Binding a small protein to a Streptomyces oxidoreductase

A surface that mixes hydrocarbon side chains, charged groups and a strand backbone poses several chemical problems at once. A partner must fit the nonpolar patches while compensating the polar groups for the water it displaces. Here that surface belongs to an SDR family NAD(P)-dependent oxidoreductase from Streptomyces, and the partner is a 70-residue minibinder. All structures and binding outcomes are computed predictions, and none is measured in an assay.

Target sequence: MRGVLCGRPVVVADWDTVYELNLRYVARAVRRVLRLFLEQGTGGNIVGIGSVTGFMAAPMQAGYGAAKAGLHSLARTVAAEYAADGIRMNVVAGGAISTAVNAGPSDAWVPEIPAGRYGTSEEMAAAAVYLASDESRYVTGQQIVLDGGV

Starting binder: MAALMPIPNGSSDSKVTDEFIKLLEKVVKKASKEEGESPSKIASELLGSRSPEAMEILEKALEEFKKLNQ

Predicted structure:
Amino acid sequence: MRGVLCGRPVVVADWDTVYELNLRYVARAVRRVLRLFLEQGTGGNIVGIGSVTGFMAAPMQAGYGAAKAGLHSLARTVAAEYAADGIRMNVVAGGAISTAVNAGPSDAWVPEIPAGRYGTSEEMAAAAVYLASDESRYVTGQQIVLDGGV
Amino acid sequence: MAALMPIPNGSSDSKVTDEFIKLLEKVVKKASKEEGESPSKIASELLGSRSPEAMEILEKALEEFKKLNQ
């Protein structure tokens, strides 16, 4: 560890970039989508891709986790405010997920996962499809957590 | 990451991706008019909010959603 206090990511991380990409642009996008749905008057459905870092401690990822907590809070409030307009918003929150972008991921976290493996992007997508479909029509302001039992 | 998956109403299986893109284009056009910002700046912000990981999940979700509506 590069000096316990000086090397800690909270102290040295680029908070501005993380906030912009993971919360500010998302919030602005949600507002823009809501305005379109309200103009059309036909309701709508919004599915966000979140992370367990929004509600679990994640060393090295404080800014990312803070932004994800913000996403979940936004989804809950949007859902409550616009349910009467036929608009839903929910989140798929992933734990350790193996993706093509993560080519050659370390298995270091597998022992911490009761399911004994990382999740897949296909598994995340299946949850998103459920939340996008009429089968989830009474689900709003919620999250589905895919973490293998962590 | 944060991918938004606004769901097009009345989508056909063969056109799900096209309808999703059309929805995003409508969002950009409307927001540009209302906010007085260029369409390219708004589109850049929407694209900038999407991580490669989230885009992979979104693409797979659109494929699976297409199968369910066949």
């Amino acid at each position: 560890m590069r000096g316990v206090l000086c090397g800690r990511p909270v102290v040295v991380a680029d908070w501005d970039t993380v906030y912009e990409l993971n919360l500010r642009y998302v919030a602005r996008a949600v507002r823009r989508v809501l305005r379109l749905f309200l103009e059309q008057g036909t309701g709508g459905n919004i599915v966000g891709i979140g992370s367990v870092t929004g509600f679990m401690a994640a060393p090295m990822q404080a800014g990312y986790g803070a932004a994800k907590a913000g996403l979940h809070s936004l989804a809950r409030t949007v859902a409550a405010e616009y349910a009467a307009d036929g608009i839903r918003m929910n989140v798929v929150a992933g734990g350790a997920i193996s993706t093509a972008v993560n080519a050659g991921p370390s298995d270091a976290w597998v022992p911490e996962i009761p399911a004994g493996r990382y999740g897949t992007s296909e598994e995340m997508a299946a949850a998103a499809v459920y939340l996008a479909s009429d089968e989830s029509r009474y689900v709003t302001g919620q999250q589905i957590v895919l973490d293998g039992g962590v | 990451m944060a991918a938004l998956m606004p769901i097009p109403n009345g989508s056909s299986d063969s056109k799900v991706t096209d309808e999703f893109i059309k929805l995003l284009e409508k969002v950009v056009k409307k927001a540009s008019k209302e906010e007085g910002e260029s369409p390219s700046k708004i589109a850049s912000e929407l694209l900038g909010s999407r991580s490669p990981e989230a885009m992979e999940i979104l693409e797979k979700a659109l494929e699976e959603f297409k199968k369910l509506n066949q």

The starting binder, which is the first lead, pairs a short strand with a target strand and sets three helices against the neighbouring surface. Each mutant is made from the current lead, the best design so far, and compared with it.

If glutamine takes the place of Glu35 and proline that of Ser49, predicted binding falls sharply, leaving no reliable bound structure. Glutamine cannot keep the salt bridge to target Arg32, and proline may distort a loop resting on target Tyr25 and Val26. Either could be responsible.

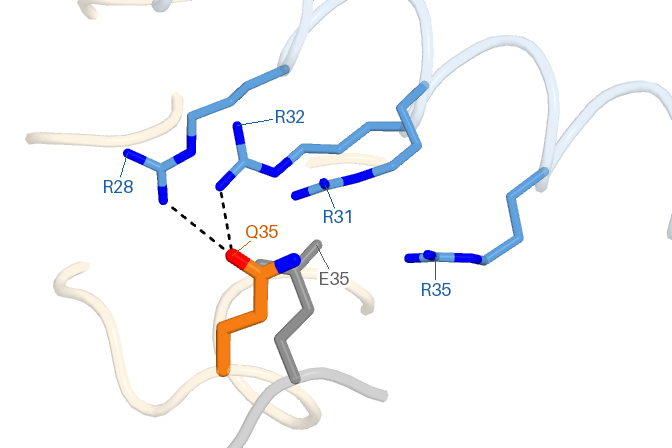
Glutamine in place of binder Glu35 near target Arg32 and Arg35, with the old side chain gray, the new one orange and target residues blue. Dashes in these pictures mark polar contacts in a single prediction; the description keeps to bonds found in a majority of the models.

The interface with lysine in place of Ala2, alanine in place of Glu45 and glutamate in place of Lys60 is likely far worse than the current lead's. No convincing complex emerges. The changes enlarge a residue touching target Val26, remove salt bridges to target Arg28 and Arg32, and reverse the charge paired with target Glu122.

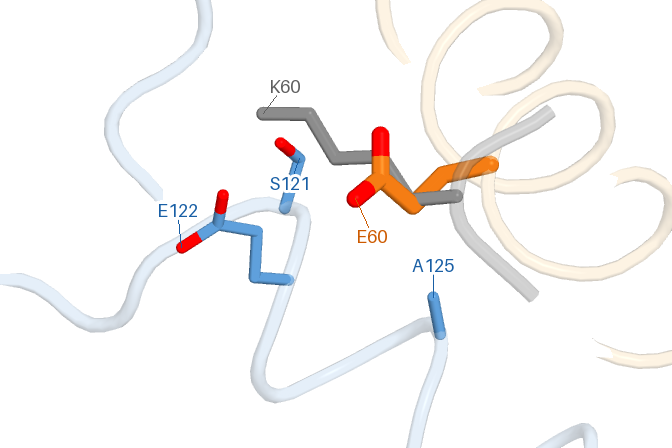
Glutamate in place of binder Lys60, with target Ser121, Glu122 and Ala125.

The mutant with tyrosine in place of Glu35 and serine in place of Lys60 should bind far less avidly. Its placement is uncertain, but neutral side chains cannot preserve the salt bridges to target Arg32 and Glu122, a plausible cost.

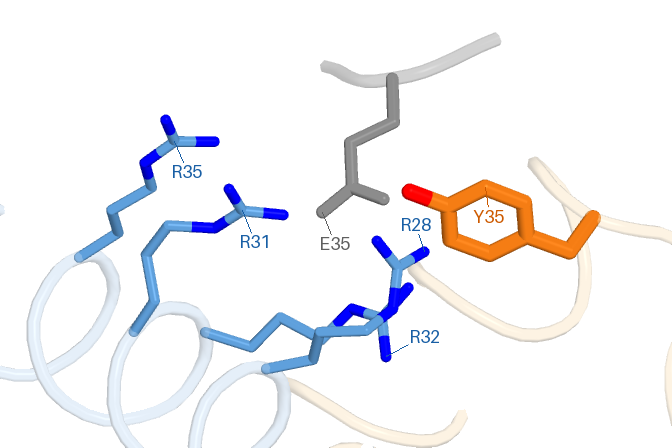
Tyrosine in place of binder Glu35, overlaid on the earlier pose near target Arg32 and Arg35.

Lysine in place of Arg50 and isoleucine in place of Glu64 render the binder more potent in prediction, and this mutant becomes the current lead. Where the arginine had no steady partner, lysine lies against target Leu21 and Tyr25. Where glutamate only grazed target Val129, isoleucine covers it and target Ala125. A hydrocarbon probably suits that nonpolar patch better than a carboxylate, although the two changes cannot be credited separately.

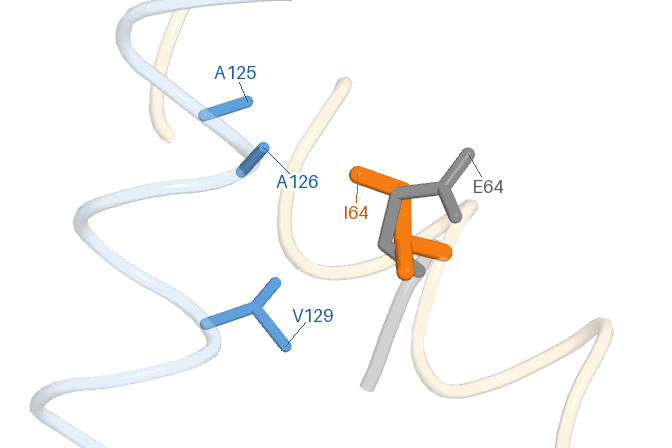
Isoleucine in place of binder Glu64, with target Ala125, Ala126 and Val129.

The variant with phenylalanine in place of Leu4 and tyrosine in place of Phe65 is dropped, as it is predicted to bind worse. Binder position 4 trades target Val30 for Val33, while position 65 keeps target Val129 and Ala132 and adds Ser133. The larger side chains still find partners but may fit less comfortably.

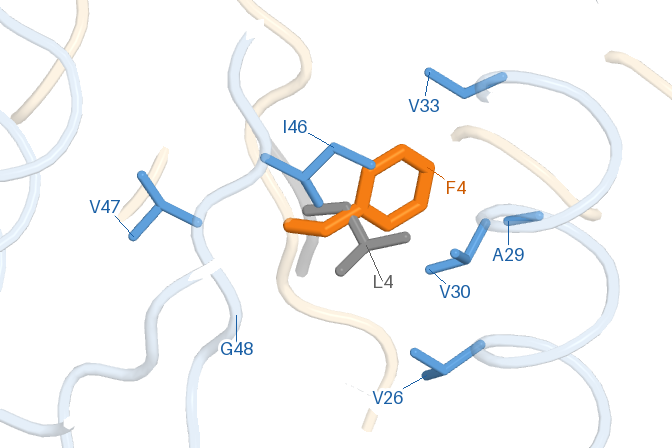
Phenylalanine in place of binder Leu4, with target Ala29, Val30, Val33 and Ile46.

When glutamate is introduced in place of both Ile7 and Leu46, with methionine in place of Ile42, predicted binding is greatly weakened and no dependable arrangement remains. In the current lead, Ile7 pairs its backbone with target Asn45, Ile42 meets target Arg32, and Leu46 meets target Ala29. Putting charge at formerly nonpolar positions may cost too much in lost hydration.

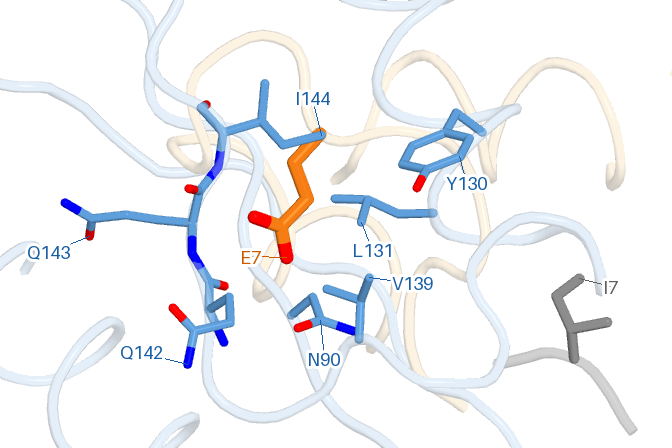
Glutamate in place of binder Ile7, overlaid on the earlier pose near target Tyr130, Leu131 and Val139.

If glycine takes the place of Ala2, tyrosine that of Glu45 and phenylalanine that of Leu46, binding is expected to fall steeply. Without a trustworthy complex, the reasons are conjecture. Glycine may loosen the strand, tyrosine forfeits the salt bridges to target Arg28 and Arg32, and phenylalanine may crowd target Ala29.

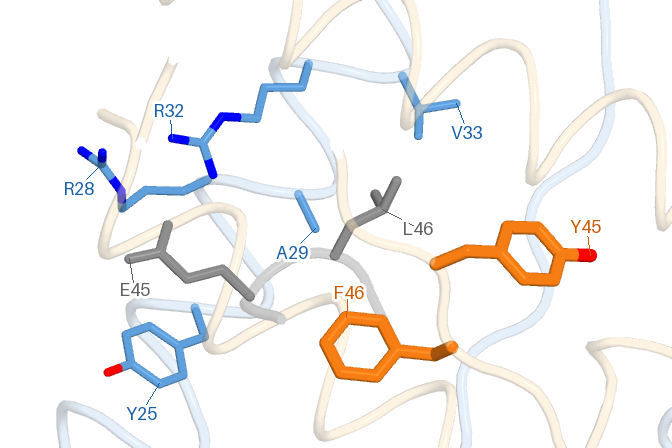
Tyrosine and phenylalanine in place of binder Glu45 and Leu46, overlaid on the earlier pose near target Tyr25, Arg28, Ala29 and Arg32.

The interface with valine in place of each of Pro6, Leu46 and Phe65 is likely far worse. Binder Val6 reaches target Phe37 as well as Val33, but Val46 scarcely reaches target Ala29 and Val65 loses target Ala132. The shortened side chains probably leave nonpolar surface poorly covered.

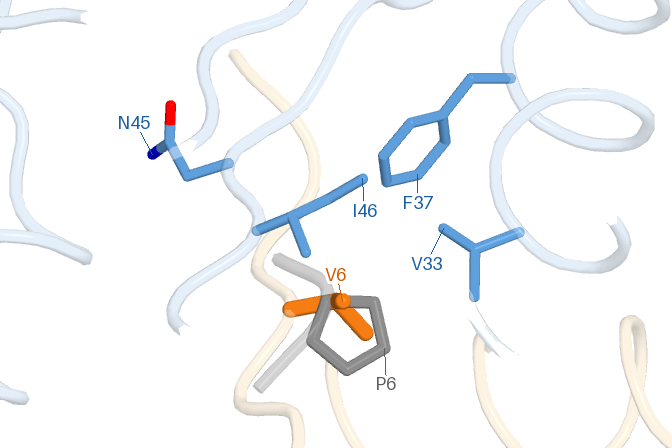
Valine in place of binder Pro6, with target Val33 and Phe37.

The mutant with leucine in place of Met5 and threonine in place of Leu23 should bind more avidly, and it becomes the current lead. Leucine keeps the backbone bond to target Val47 and the contact with target Ala132. Threonine retains target Phe37 but releases Leu36. These contacts do not explain the gain.

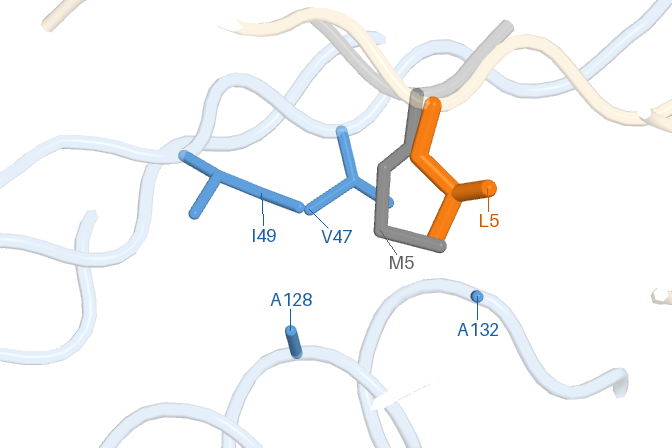
Leucine in place of binder Met5, with target Val47 and Ala132.

Tyrosine in place of both Glu53 and Ile57 is predicted to render the binder less potent. Position 53 still touches target Asn102 but loses its hydrogen bond there, while position 57 leaves target Ala125 and reaches target Ile97 and Thr99. Binder Lys60 also loses its hydrogen bond to target Ser121, suggesting that the rings disturb the seating of this helix.

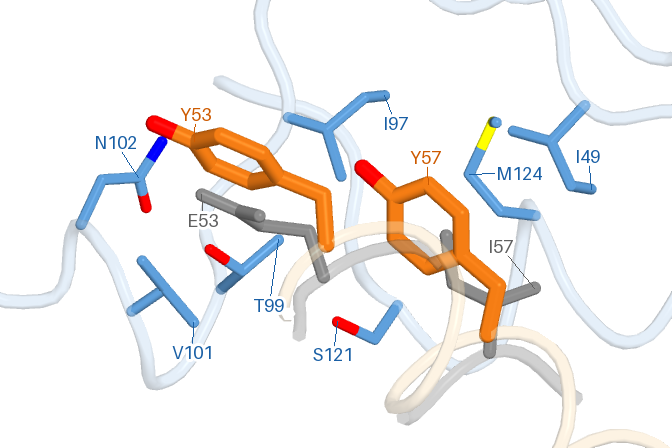
Tyrosines in place of binder Glu53 and Ile57, with target Ile49, Thr99, Asn102 and Ser121.

The variant with tyrosine in place of Lys30 is dropped, its computed binding being far worse. Like lysine, tyrosine lies against target Arg35, Leu36 and Glu39, but it offers Glu39 a hydrogen bond instead of a salt bridge. This isolated change suggests that the charge matters, though the loss of backbone pairing between binder Ala3 and target Ile49 may contribute.

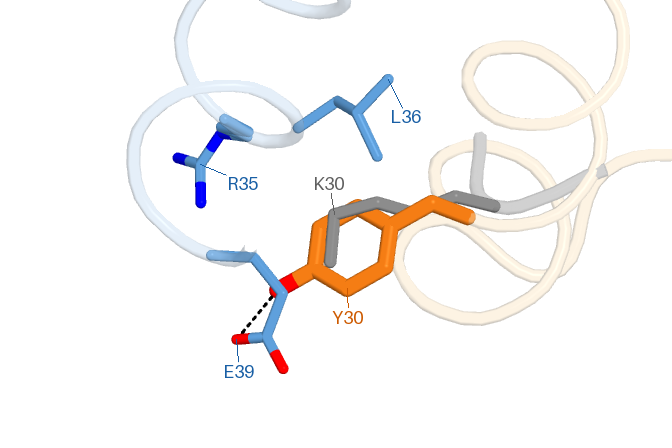
Tyrosine in place of binder Lys30, with target Arg35, Leu36 and Glu39.

When aspartate is introduced in place of Val27, methionine in place of Lys50 and tyrosine in place of Phe65, modelled binding is severely weakened and the binder finds no clear position. Binder Val27 normally nestles against target Arg32, Val33 and Leu36. A carboxylate probably suits that largely nonpolar niche poorly despite the arginine, but the other changes may share the blame.

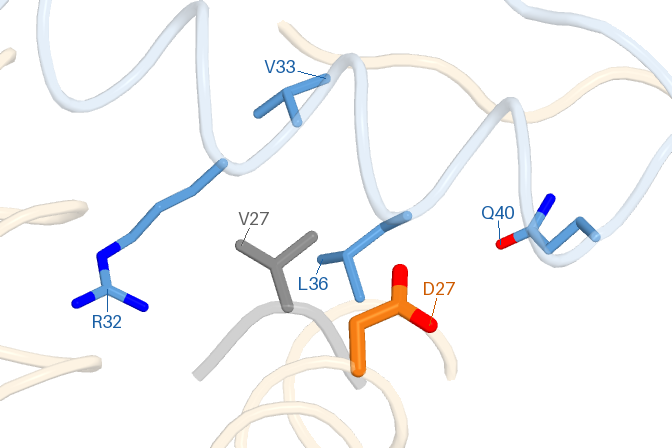
Aspartate in place of binder Val27, with target Arg32, Val33 and Leu36.

If glutamine takes the place of Glu25 and leucine that of Phe65, predicted binding goes down. Binder position 25 has no steady target contact in either form. Leucine keeps target Val129 but loses Ala132, as valine did, so the reach of the phenyl ring appears useful.

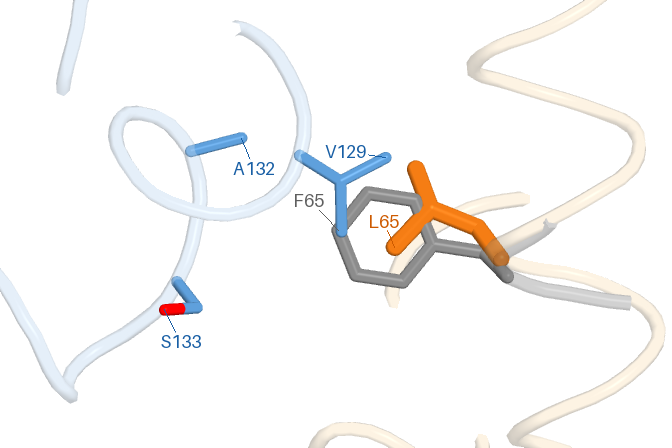
Leucine in place of binder Phe65, with target Val129, Ala132 and Ser133.

The interface with isoleucine in place of Thr23 and valine in place of Pro52 is likely far worse. Isoleucine regains target Leu36, and valine touches target Val101 as proline did. Binder Asn9 loses a hydrogen bond to the backbone of target Gly44, but the contacts hardly explain so large a decline.

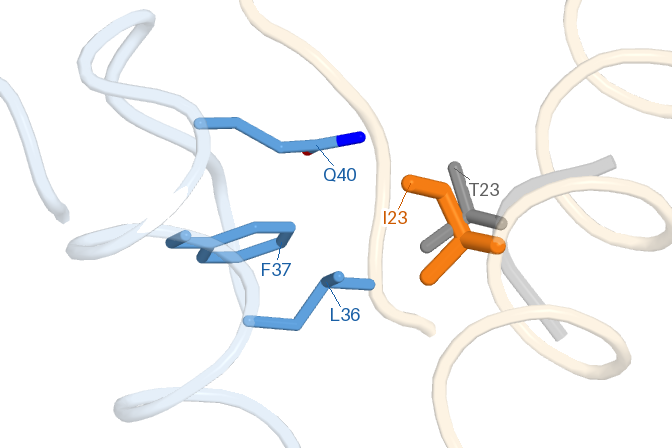
Isoleucine in place of binder Thr23, with target Leu36, Phe37 and Gln40.

The mutant with aspartate in place of Glu45 should bind more avidly, and it becomes the current lead. The shorter acid stays against target Tyr25 and keeps the salt bridge to target Arg32, giving up the one to Arg28. That bridge seems dispensable, though no new contact accounts for the improvement.

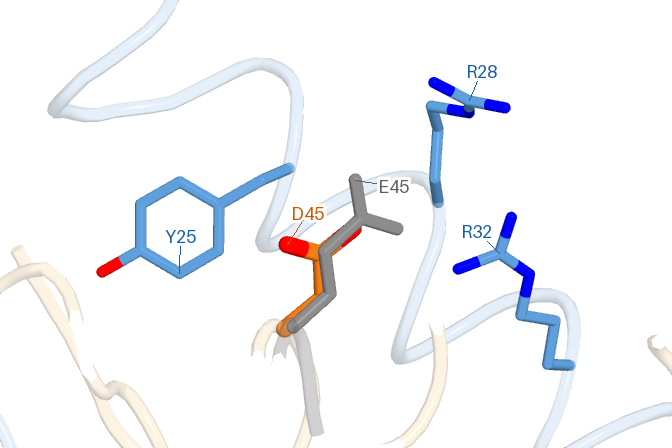
Aspartate in place of binder Glu45, with target Tyr25, Arg28 and Arg32.

Proline in place of Thr17, glutamate in place of Asp45 and lysine in place of Leu68 are predicted to render the binder more potent, and all three are carried forward. Glutamate restores the bridge to target Arg28, lysine newly brushes target Val129, and binder Met1 gains a backbone bond to target Leu21. Position 17 still has no steady target partner. Since glutamate alone would merely undo the previous gain, the benefit probably depends on the proline, the lysine or both.

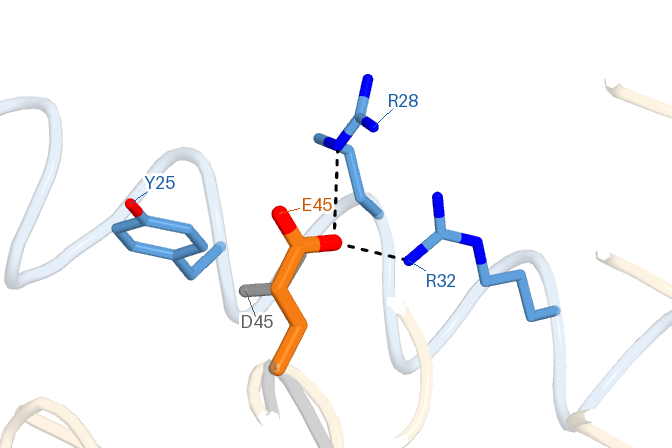
Glutamate in place of binder Asp45, with target Tyr25, Arg28 and Arg32.

The variant with alanine in place of Ile7 and methionine in place of Leu58 is dropped, with far weaker binding expected. Alanine keeps the backbone bond to target Asn45, but methionine loses the contact with target Ile49. Binder Met1 also loses backbone bonds to target Leu21 and Ser51, and binder Pro6 leaves target Val33, suggesting a less securely seated strand.

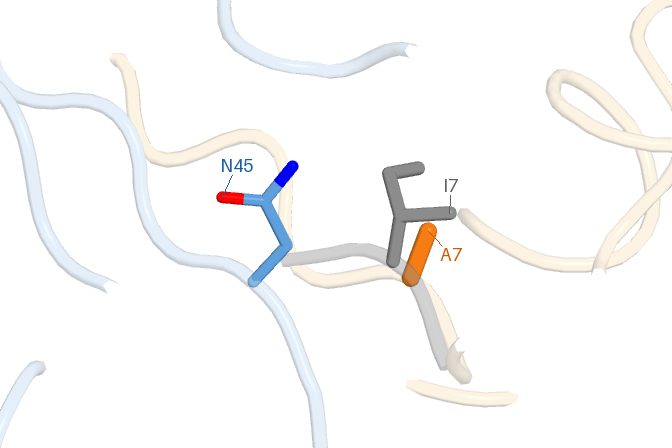
Alanine in place of binder Ile7, with target Asn45.

The best design overall differs from the start by Leu5, Pro17, Thr23, Lys50, Ile64 and Lys68. It is predicted to bind far better, and its interface is modelled with confidence.

Final binder: MAALLPIPNGSSDSKVPDEFIKTLEKVVKKASKEEGESPSKIASELLGSKSPEAMEILEKALEIFKKKNQ

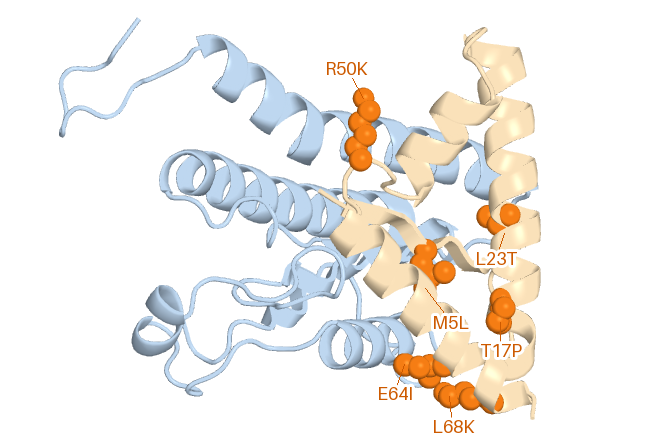
The whole final complex, with the target pale blue, the binder pale orange and side chains that differ from the start as orange spheres.

The predictions favor a binder whose opening strand pairs, through the backbones of positions 3, 5 and 7, with target Ile49, Val47 and Asn45. Around it they favor closely fitted nonpolar side chains: binder Leu4 and Leu46 at target Ala29, Val27 at target Val33 and Leu36, Ile57 and Leu58 at target Ile49, and Ile64 and Phe65 across target Ala125, Val129 and Ala132.

They also favor complementary charges, most clearly binder Lys30 opposite target Glu39, along with Lys60 opposite target Glu122 and acids at binder positions 35 and 45 beside target Arg32. Either acid can serve at position 45. Although most of the evidence comes from combined changes, the predictions argue against neutralizing these pairs, putting charge into nonpolar contacts, shortening binder Ile7, Leu46 or Phe65, and replacing fitted aliphatic side chains with aromatic rings.